Side-chain replacements in a minibinder against acylphosphatase

The starting design is a 90-residue minibinder that lays two helices and their connecting loop against acylphosphatase. All structures and binding outcomes described here are computed, and none is measured.

Target sequence: MERVTAVARGRVQGVGYRYYVSECAHATGIHGWVKNEPDGTVRIVAESSPAALDDFIRLAHARNDPVIRVDEITVEKGQATGEFHGFRVSW

Starting binder sequence: SKLMAAIAKVKKNLRAEVYGAFQYIEENADEDGPNRKKLAELMEEILSIFVAVLNTNDPKKIAKYKKQVQAKIAEIKKVVDKEIAEKAAQ

Predicted complex (target, then binder):
Amino acid sequence: MERVTAVARGRVQGVGYRYYVSECAHATGIHGWVKNEPDGTVRIVAESSPAALDDFIRLAHARNDPVIRVDEITVEKGQATGEFHGFRVSW
Amino acid sequence: SKLMAAIAKVKKNLRAEVYGAFQYIEENADEDGPNRKKLAELMEEILSIFVAVLNTNDPKKIAKYKKQVQAKIAEIKKVVDKEIAEKAAQ
Repeated sequence: MERVTAVARGRVQGVGYRYYVSECAHATGIHGWVKNEPDGTVRIVAESSPAALDDFIRLAHARNDPVIRVDEITVEKGQATGEFHGFRVSW
Repeated sequence: SKLMAAIAKVKKNLRAEVYGAFQYIEENADEDGPNRKKLAELMEEILSIFVAVLNTNDPKKIAKYKKQVQAKIAEIKKVVDKEIAEKAAQ
């Protein structure tokens, strides 16, 4: 089990991106959370197997969305704590 | 095929309903308010069922899951509307 802290940059706020990330998390079995940051980015903390996290990050690029545009996702890996039991969207 | 196109349209429309409900929460309910836990639980439940919709092309399963999602969306509306009314009564 790993932890990923990811920051997505682009047109990611006000366009449904957090809800889309939550869809991705449920589809890949990811636990954690997503929130908007004051600097216009979206922060994601996710825990799962390395394979599920790889799939999740790939999906989080939203490459087939006509409105969401993710220019970059910066990923930092760390040790999972197991503290998450679902995937929460902060509003 | 025509069936697959109809299924895709149902999934697209349901996603719009789900996103609309989540936006309704965001616009009208306090994240640190009295209903935070219940609304978060409903959002997680809806997403779990919605992912099940996305993972099937069985029209009977899709219809069943759609009804379940829509019932939970109605519950979100009730909870949020009550929070709005309680704030207005202060």

The binder covers a target helix running from Arg18 to Ala27 and a neighbouring loop that ends in the target's Trp91. Each variant makes one replacement in the best binder so far, called the incumbent, and is compared with it.

Glu26, in the binder's first helix, forms a salt bridge with target Arg18, hydrogen-bonds to target Tyr19 and touches target Trp91. Could Glu26→Ala weaken the interaction?

Result: Unlikely; it is predicted to strengthen it, and the replacement is kept. Alanine retains only the Trp91 contact, while binder Gln23 takes up a hydrogen bond to target Tyr19. The glutamate may have cost more in crowding or lost hydration than its polar contacts repaid.

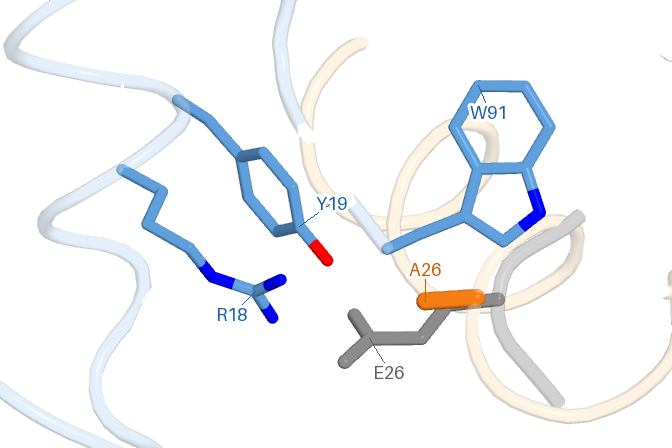
Glu26→Ala, with the old side chain in gray, the new one in orange and target Arg18, Tyr19 and Trp91 in blue. The close-ups each come from a single predicted structure, whose polar contacts are dashed; a bond that most other predictions lack is treated as absent in the text.

The binder's own Tyr19, in the first helix, rests against target Tyr19 and hydrogen-bonds to target Glu23 and the backbone of target Tyr20. What verdict would you give Tyr19→Phe?

Result: Strongly unfavourable; predicted binding falls steeply, and no reliable bound arrangement emerges. Phenylalanine lacks only the hydroxyl, which suggests that this group's hydrogen bonds help anchor the binder.

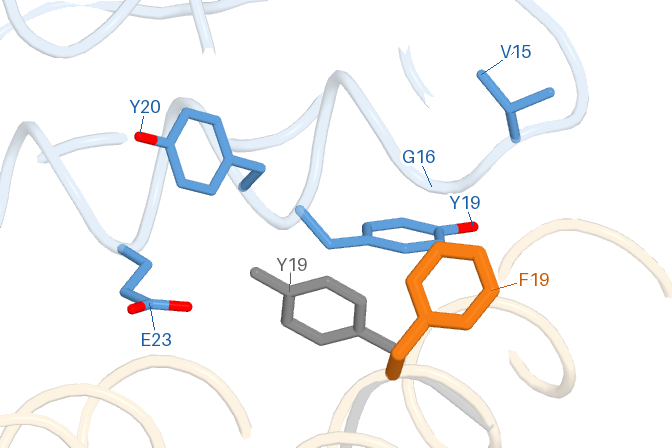
Tyr19→Phe overlaid on the incumbent's pose, near target Tyr19, Tyr20 and Glu23.

Val51, in the binder's second helix, sits against target His26 and Ala27. Does Val51→Met sacrifice binding strength?

Result: Yes, much of the predicted strength is lost, and the binder's placement becomes uncertain. Methionine is also hydrophobic, but is probably too long for a spot so close to the target helix.

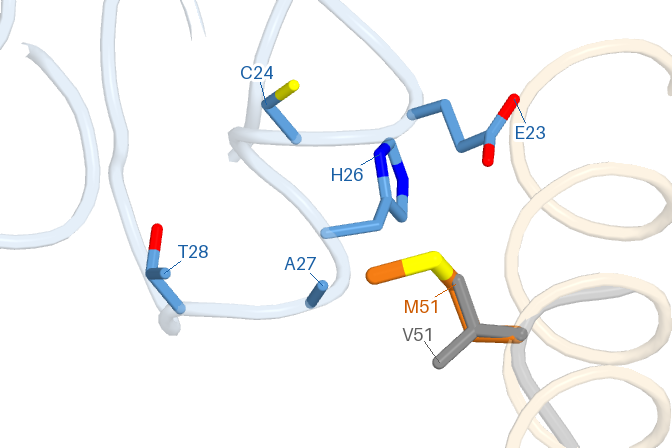
Val51→Met overlaid on the incumbent's pose, near target Glu23, His26 and Ala27.

Lys37, in the binder's second helix, has no lasting contact with the target. How would you characterise the effect of Lys37→Glu?

Result: Favourable; modelled binding improves, and this variant becomes the incumbent. Glu37 forms a salt bridge with target Arg88, which also gains a bridge to binder Glu44 and contact with binder Ala40. Reversing the charge probably makes this patch more welcoming to the arginine.

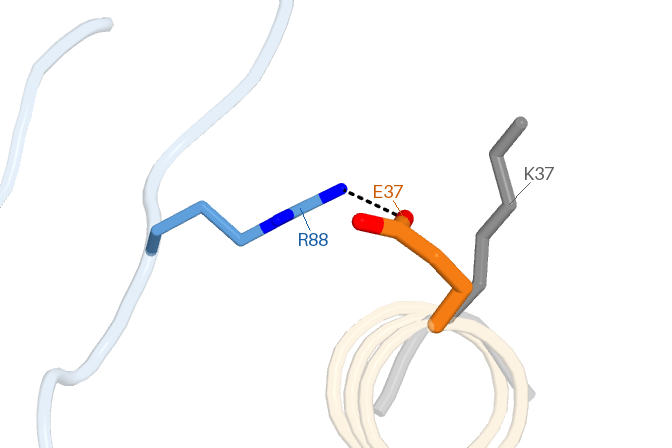
Lys37→Glu beside target Arg88.

Ala29, in the binder's loop, hydrogen-bonds through its backbone to target Trp91. How does Ala29→Gly alter recognition of the target?

Result: Predicted recognition worsens greatly, leaving no dependable model of the complex. Glycine can make the same backbone bond, so the likelier problem is that its flexibility loosens the loop presenting that bond.

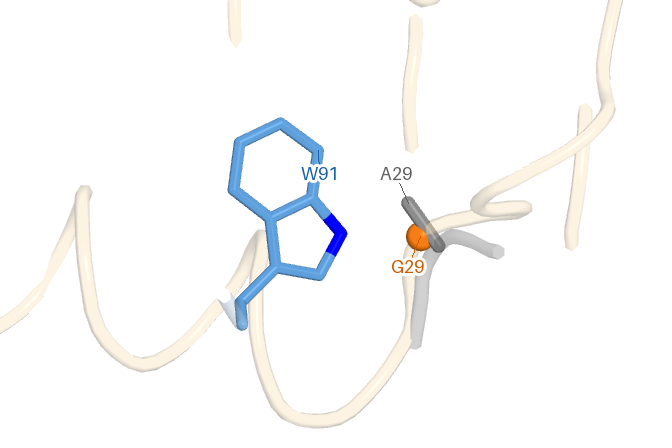
Ala29→Gly overlaid on the incumbent's pose, near target Trp91.

Arg36, in the binder's second helix, touches target Trp91 and lies close to target Arg88, another positive residue. Could Arg36→Gly weaken the interaction?

Result: Unlikely; binding is expected to strengthen, and Gly36 is carried forward. Glycine only grazes those two residues. Target Arg88 regains a salt bridge with binder Glu31, seen in the starting design, while losing its contacts with binder Ala40 and Glu44. Relief of charge repulsion is the probable benefit.

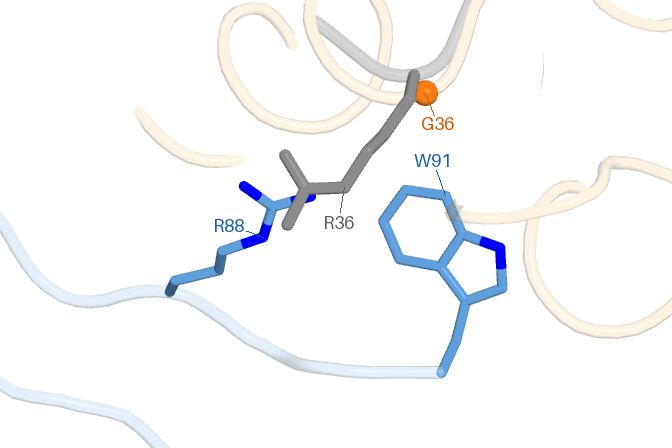
Arg36→Gly beside target Arg88 and Trp91.

Glu31, in the binder's loop, pairs with target Arg88 and lies against target Ser90 and Trp91, hydrogen-bonding to the serine and to the tryptophan's backbone. What is your verdict on Glu31→Tyr?

Result: Strongly unfavourable; computed binding drops sharply, and the binder cannot be placed with confidence. A bulky, neutral ring presumably cannot reproduce the carboxylate's combination of charge pairing and hydrogen bonds.

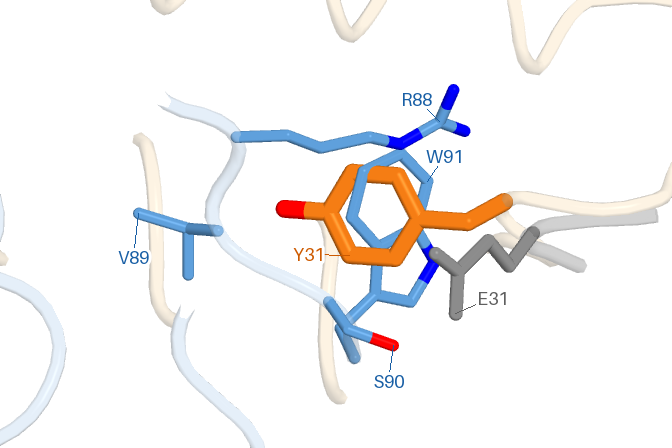
Glu31→Tyr overlaid on the incumbent's pose, near target Arg88, Ser90 and Trp91.

Leu47, in the binder's second helix, nestles against target Ser22, Glu23 and His26. Does Leu47→Asn sacrifice binding strength?

Result: Yes, the predicted loss is large, with no convincing bound structure. Although these target residues are polar, their carbon atoms offer a packing surface that the polar amide of asparagine probably covers poorly.

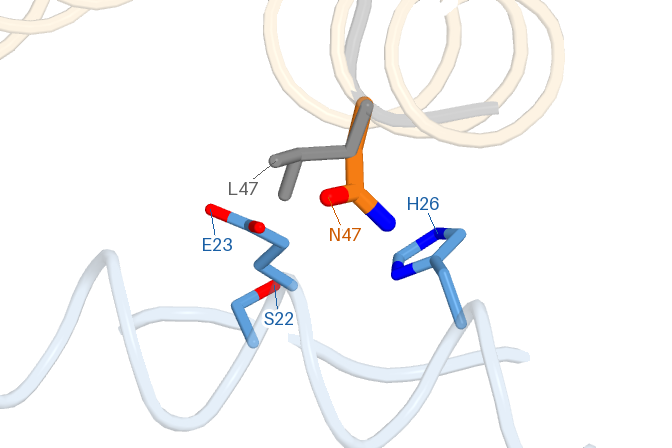
Leu47→Asn overlaid on the incumbent's pose, near target Ser22, Glu23 and His26.

Glu44, in the binder's second helix, leans on target Phe87. How would you characterise the effect of Glu44→Gln?

Result: Unfavourable; modelled binding suffers badly, and the docking becomes unreliable. The packing contact does not explain this, since the two side chains have similar shapes. Negative charge near target Arg88 may matter even without a steady salt bridge.

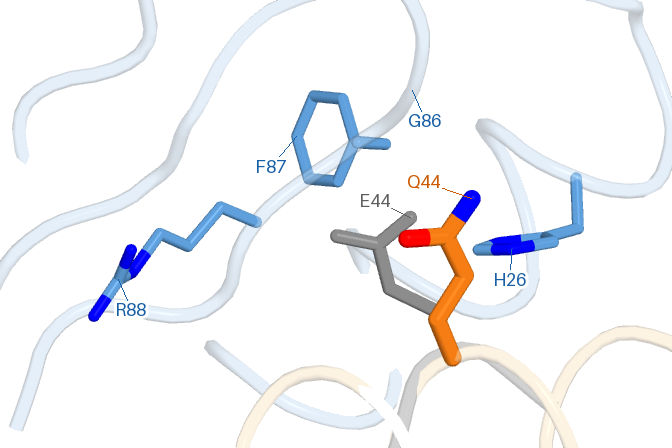
Glu44→Gln overlaid on the incumbent's pose, near target Phe87 and Arg88.

Binder Glu37 holds a salt bridge to target Arg88. How does Glu37→Leu alter recognition?

Result: Recognition is predicted to worsen greatly. Leucine scarcely reaches Arg88 and cannot pair with its charge. This suggests that glutamate contributes an attraction of its own, beyond removing the original lysine.

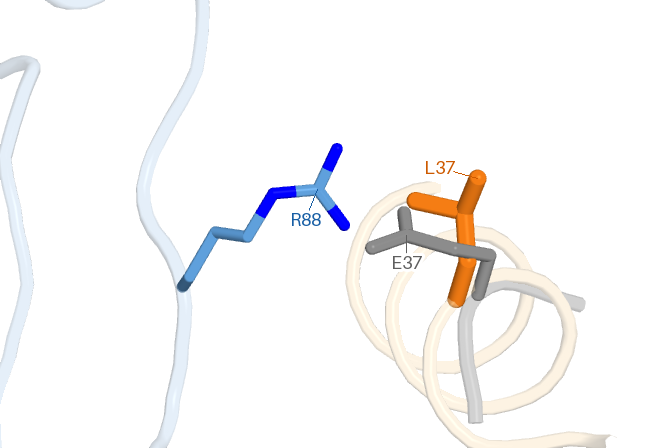
Glu37→Leu beside target Arg88.

Binder Gly36 makes only glancing contact with target Arg88 and Trp91. Could Gly36→Ala weaken the interaction?

Result: Unlikely; predicted binding stays about the same, and the incumbent keeps glycine. Alanine packs against Trp91, but binder Leu39 loses its contact with that residue and binder Glu31 loses its bridge to Arg88. Either small, uncharged residue seems to serve here.

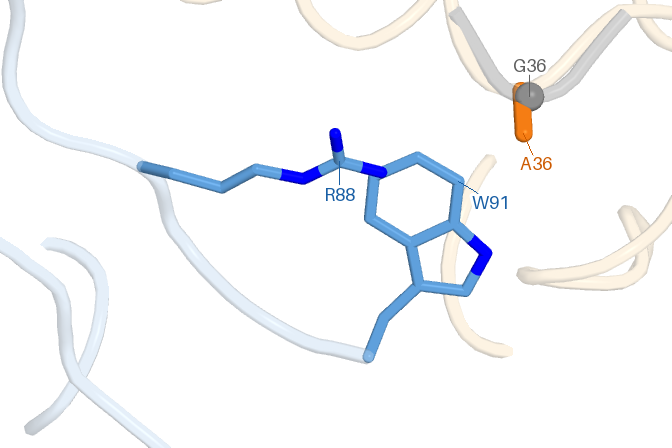
Gly36→Ala beside target Arg88 and Trp91.

Arg15, in the binder's first helix, forms a salt bridge with target Glu23. What verdict would you give Arg15→Pro?

Result: Strongly unfavourable; expected binding falls far, and no trustworthy complex is found. Proline both removes the charge and tends to disrupt helices, and this variant cannot separate the two effects.

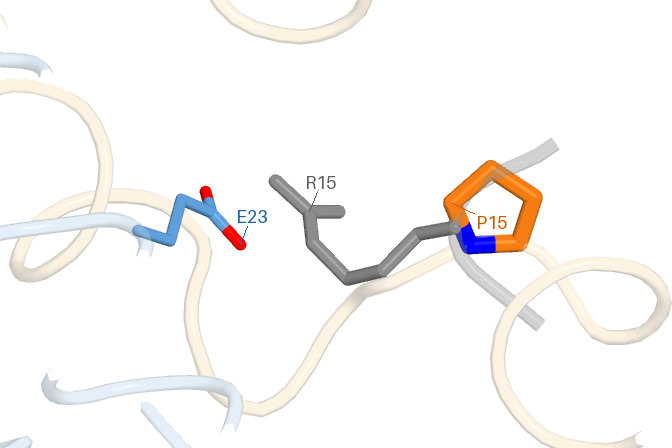
Arg15→Pro overlaid on the incumbent's pose, near target Glu23.

Binder Glu44 lies against target Phe87. Does Glu44→Val sacrifice binding strength?

Result: Yes, a great deal of computed strength is lost, and the binding geometry is left in doubt. A hydrophobic residue might seem suited to a phenylalanine neighbour, but valine is shorter and less suited to a helix. Like glutamine, it also lacks the negative charge, which may be the shared cause.

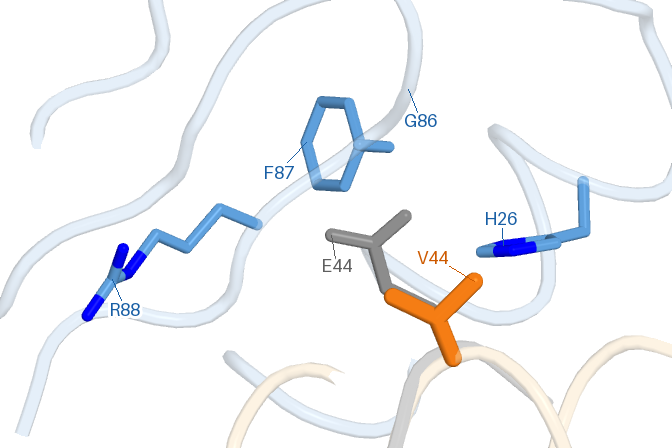
Glu44→Val overlaid on the incumbent's pose, near target Phe87 and Arg88.

Binder Val51 contacts target His26 and Ala27. How would you characterise the effect of Val51→Leu?

Result: Unfavourable; predicted binding suffers heavily, and the binder has no well-defined position. Leucine adds just one carbon, so together with the methionine result this points to a tight limit on side-chain length.

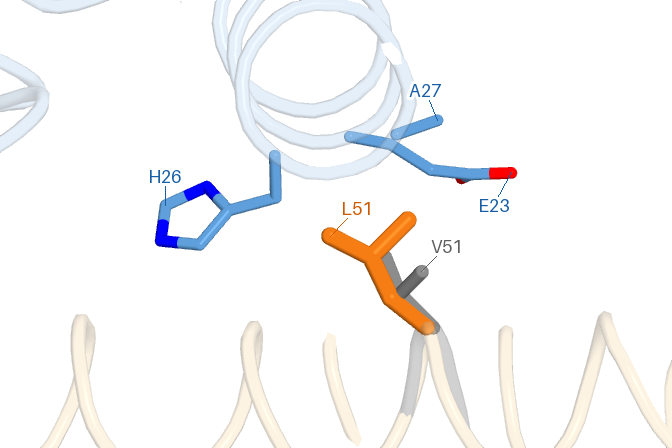
Val51→Leu overlaid on the incumbent's pose, near target Glu23, His26 and Ala27.

Binder Ala26 touches target Trp91. How does Ala26→Phe alter recognition?

Result: Modelled recognition becomes much worse. The ring reaches target Arg18, Tyr19, Val89 and Trp91, and binder Ala40 gains contact with target Arg88. However, binder Tyr19 loses its hydrogen bond to the target's Tyr20 backbone, and binder Met43 and Leu54 part from target Val89 and Glu23, respectively. The ring probably acts as a wedge, gaining local contacts at the expense of the wider fit.

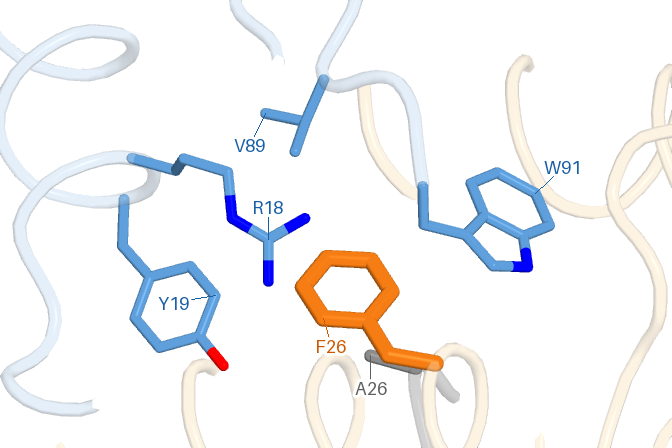
Ala26→Phe beside target Arg18, Tyr19, Val89 and Trp91.

Binder Leu47 rests on target Ser22, Glu23 and His26. Could Leu47→Asp weaken the interaction?

Result: Yes, it is predicted to weaken it severely, and no credible bound arrangement remains. As with asparagine, nonpolar packing is probably lost, and aspartate also brings a negative charge near that of Glu23.

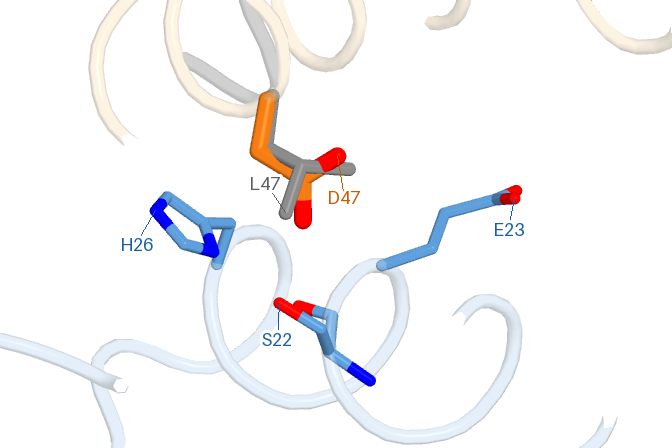
Leu47→Asp overlaid on the incumbent's pose, near target Ser22, Glu23 and His26.

With binder Leu47 still against target Ser22, Glu23 and His26, what verdict would you give Leu47→Met?

Result: Strongly favourable; predicted binding rises greatly, and this variant becomes the incumbent. Methionine touches the same residues, so the contacts alone do not explain the gain. Its flexible, unbranched chain may follow the helix surface more closely while staying nonpolar.

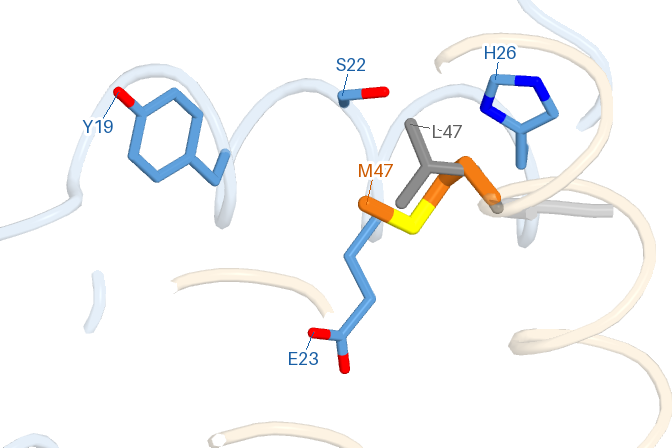
Leu47→Met beside target Tyr19, Ser22, Glu23 and His26.

Met43, in the binder's second helix, lies against target Val89 and Trp91. Does Met43→Val sacrifice binding strength?

Result: Yes, computed strength declines, so methionine stays. Valine makes no consistent contact with the target, probably because it is too short to reach the loop.

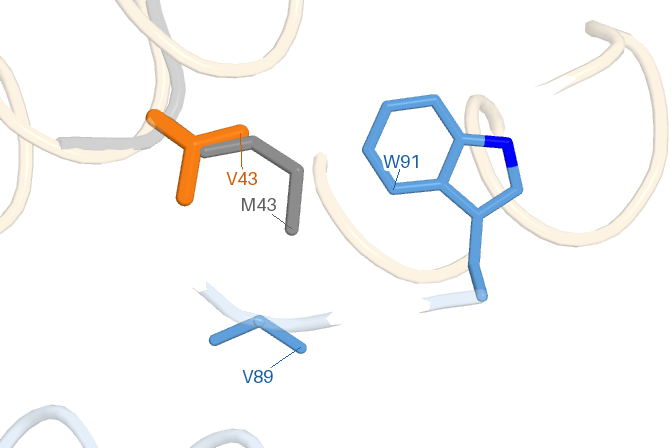
Met43→Val beside target Val89 and Trp91.

The best design overall carries Glu26→Ala + Arg36→Gly + Lys37→Glu + Leu47→Met. It is predicted to bind far better than the starting design, and its interface is modelled with confidence.

Final binder sequence: SKLMAAIAKVKKNLRAEVYGAFQYIAENADEDGPNGEKLAELMEEIMSIFVAVLNTNDPKKIAKYKKQVQAKIAEIKKVVDKEIAEKAAQ

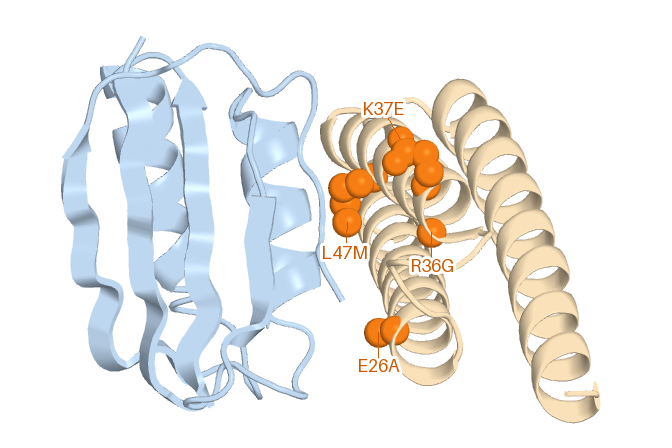
The final complex, with the target in pale blue, the binder in pale orange and the side chains that differ from the start as orange spheres.

Along the target helix, the predictions favour a binder with a hydrogen-bonding tyrosine at 19, an arginine at 15 to pair with target Glu23, and nonpolar side chains of well-matched length: flexible methionine at 47 and compact valine at 51. They disfavour losing the hydroxyl at 19, proline at 15, short polar residues at 47 and longer ones at 51.

Around target Arg88, the predictions favour glutamates at binder positions 31, 37 and 44, with a small, neutral residue at 36 and no positive charge at 36 or 37. Around target Trp91, they favour alanines at binder positions 26 and 29 and the reach of methionine at 43. The choices they argue against here are a bulky ring at 26, glycine at 29, a shorter side chain at 43 and neutral replacements for those glutamates.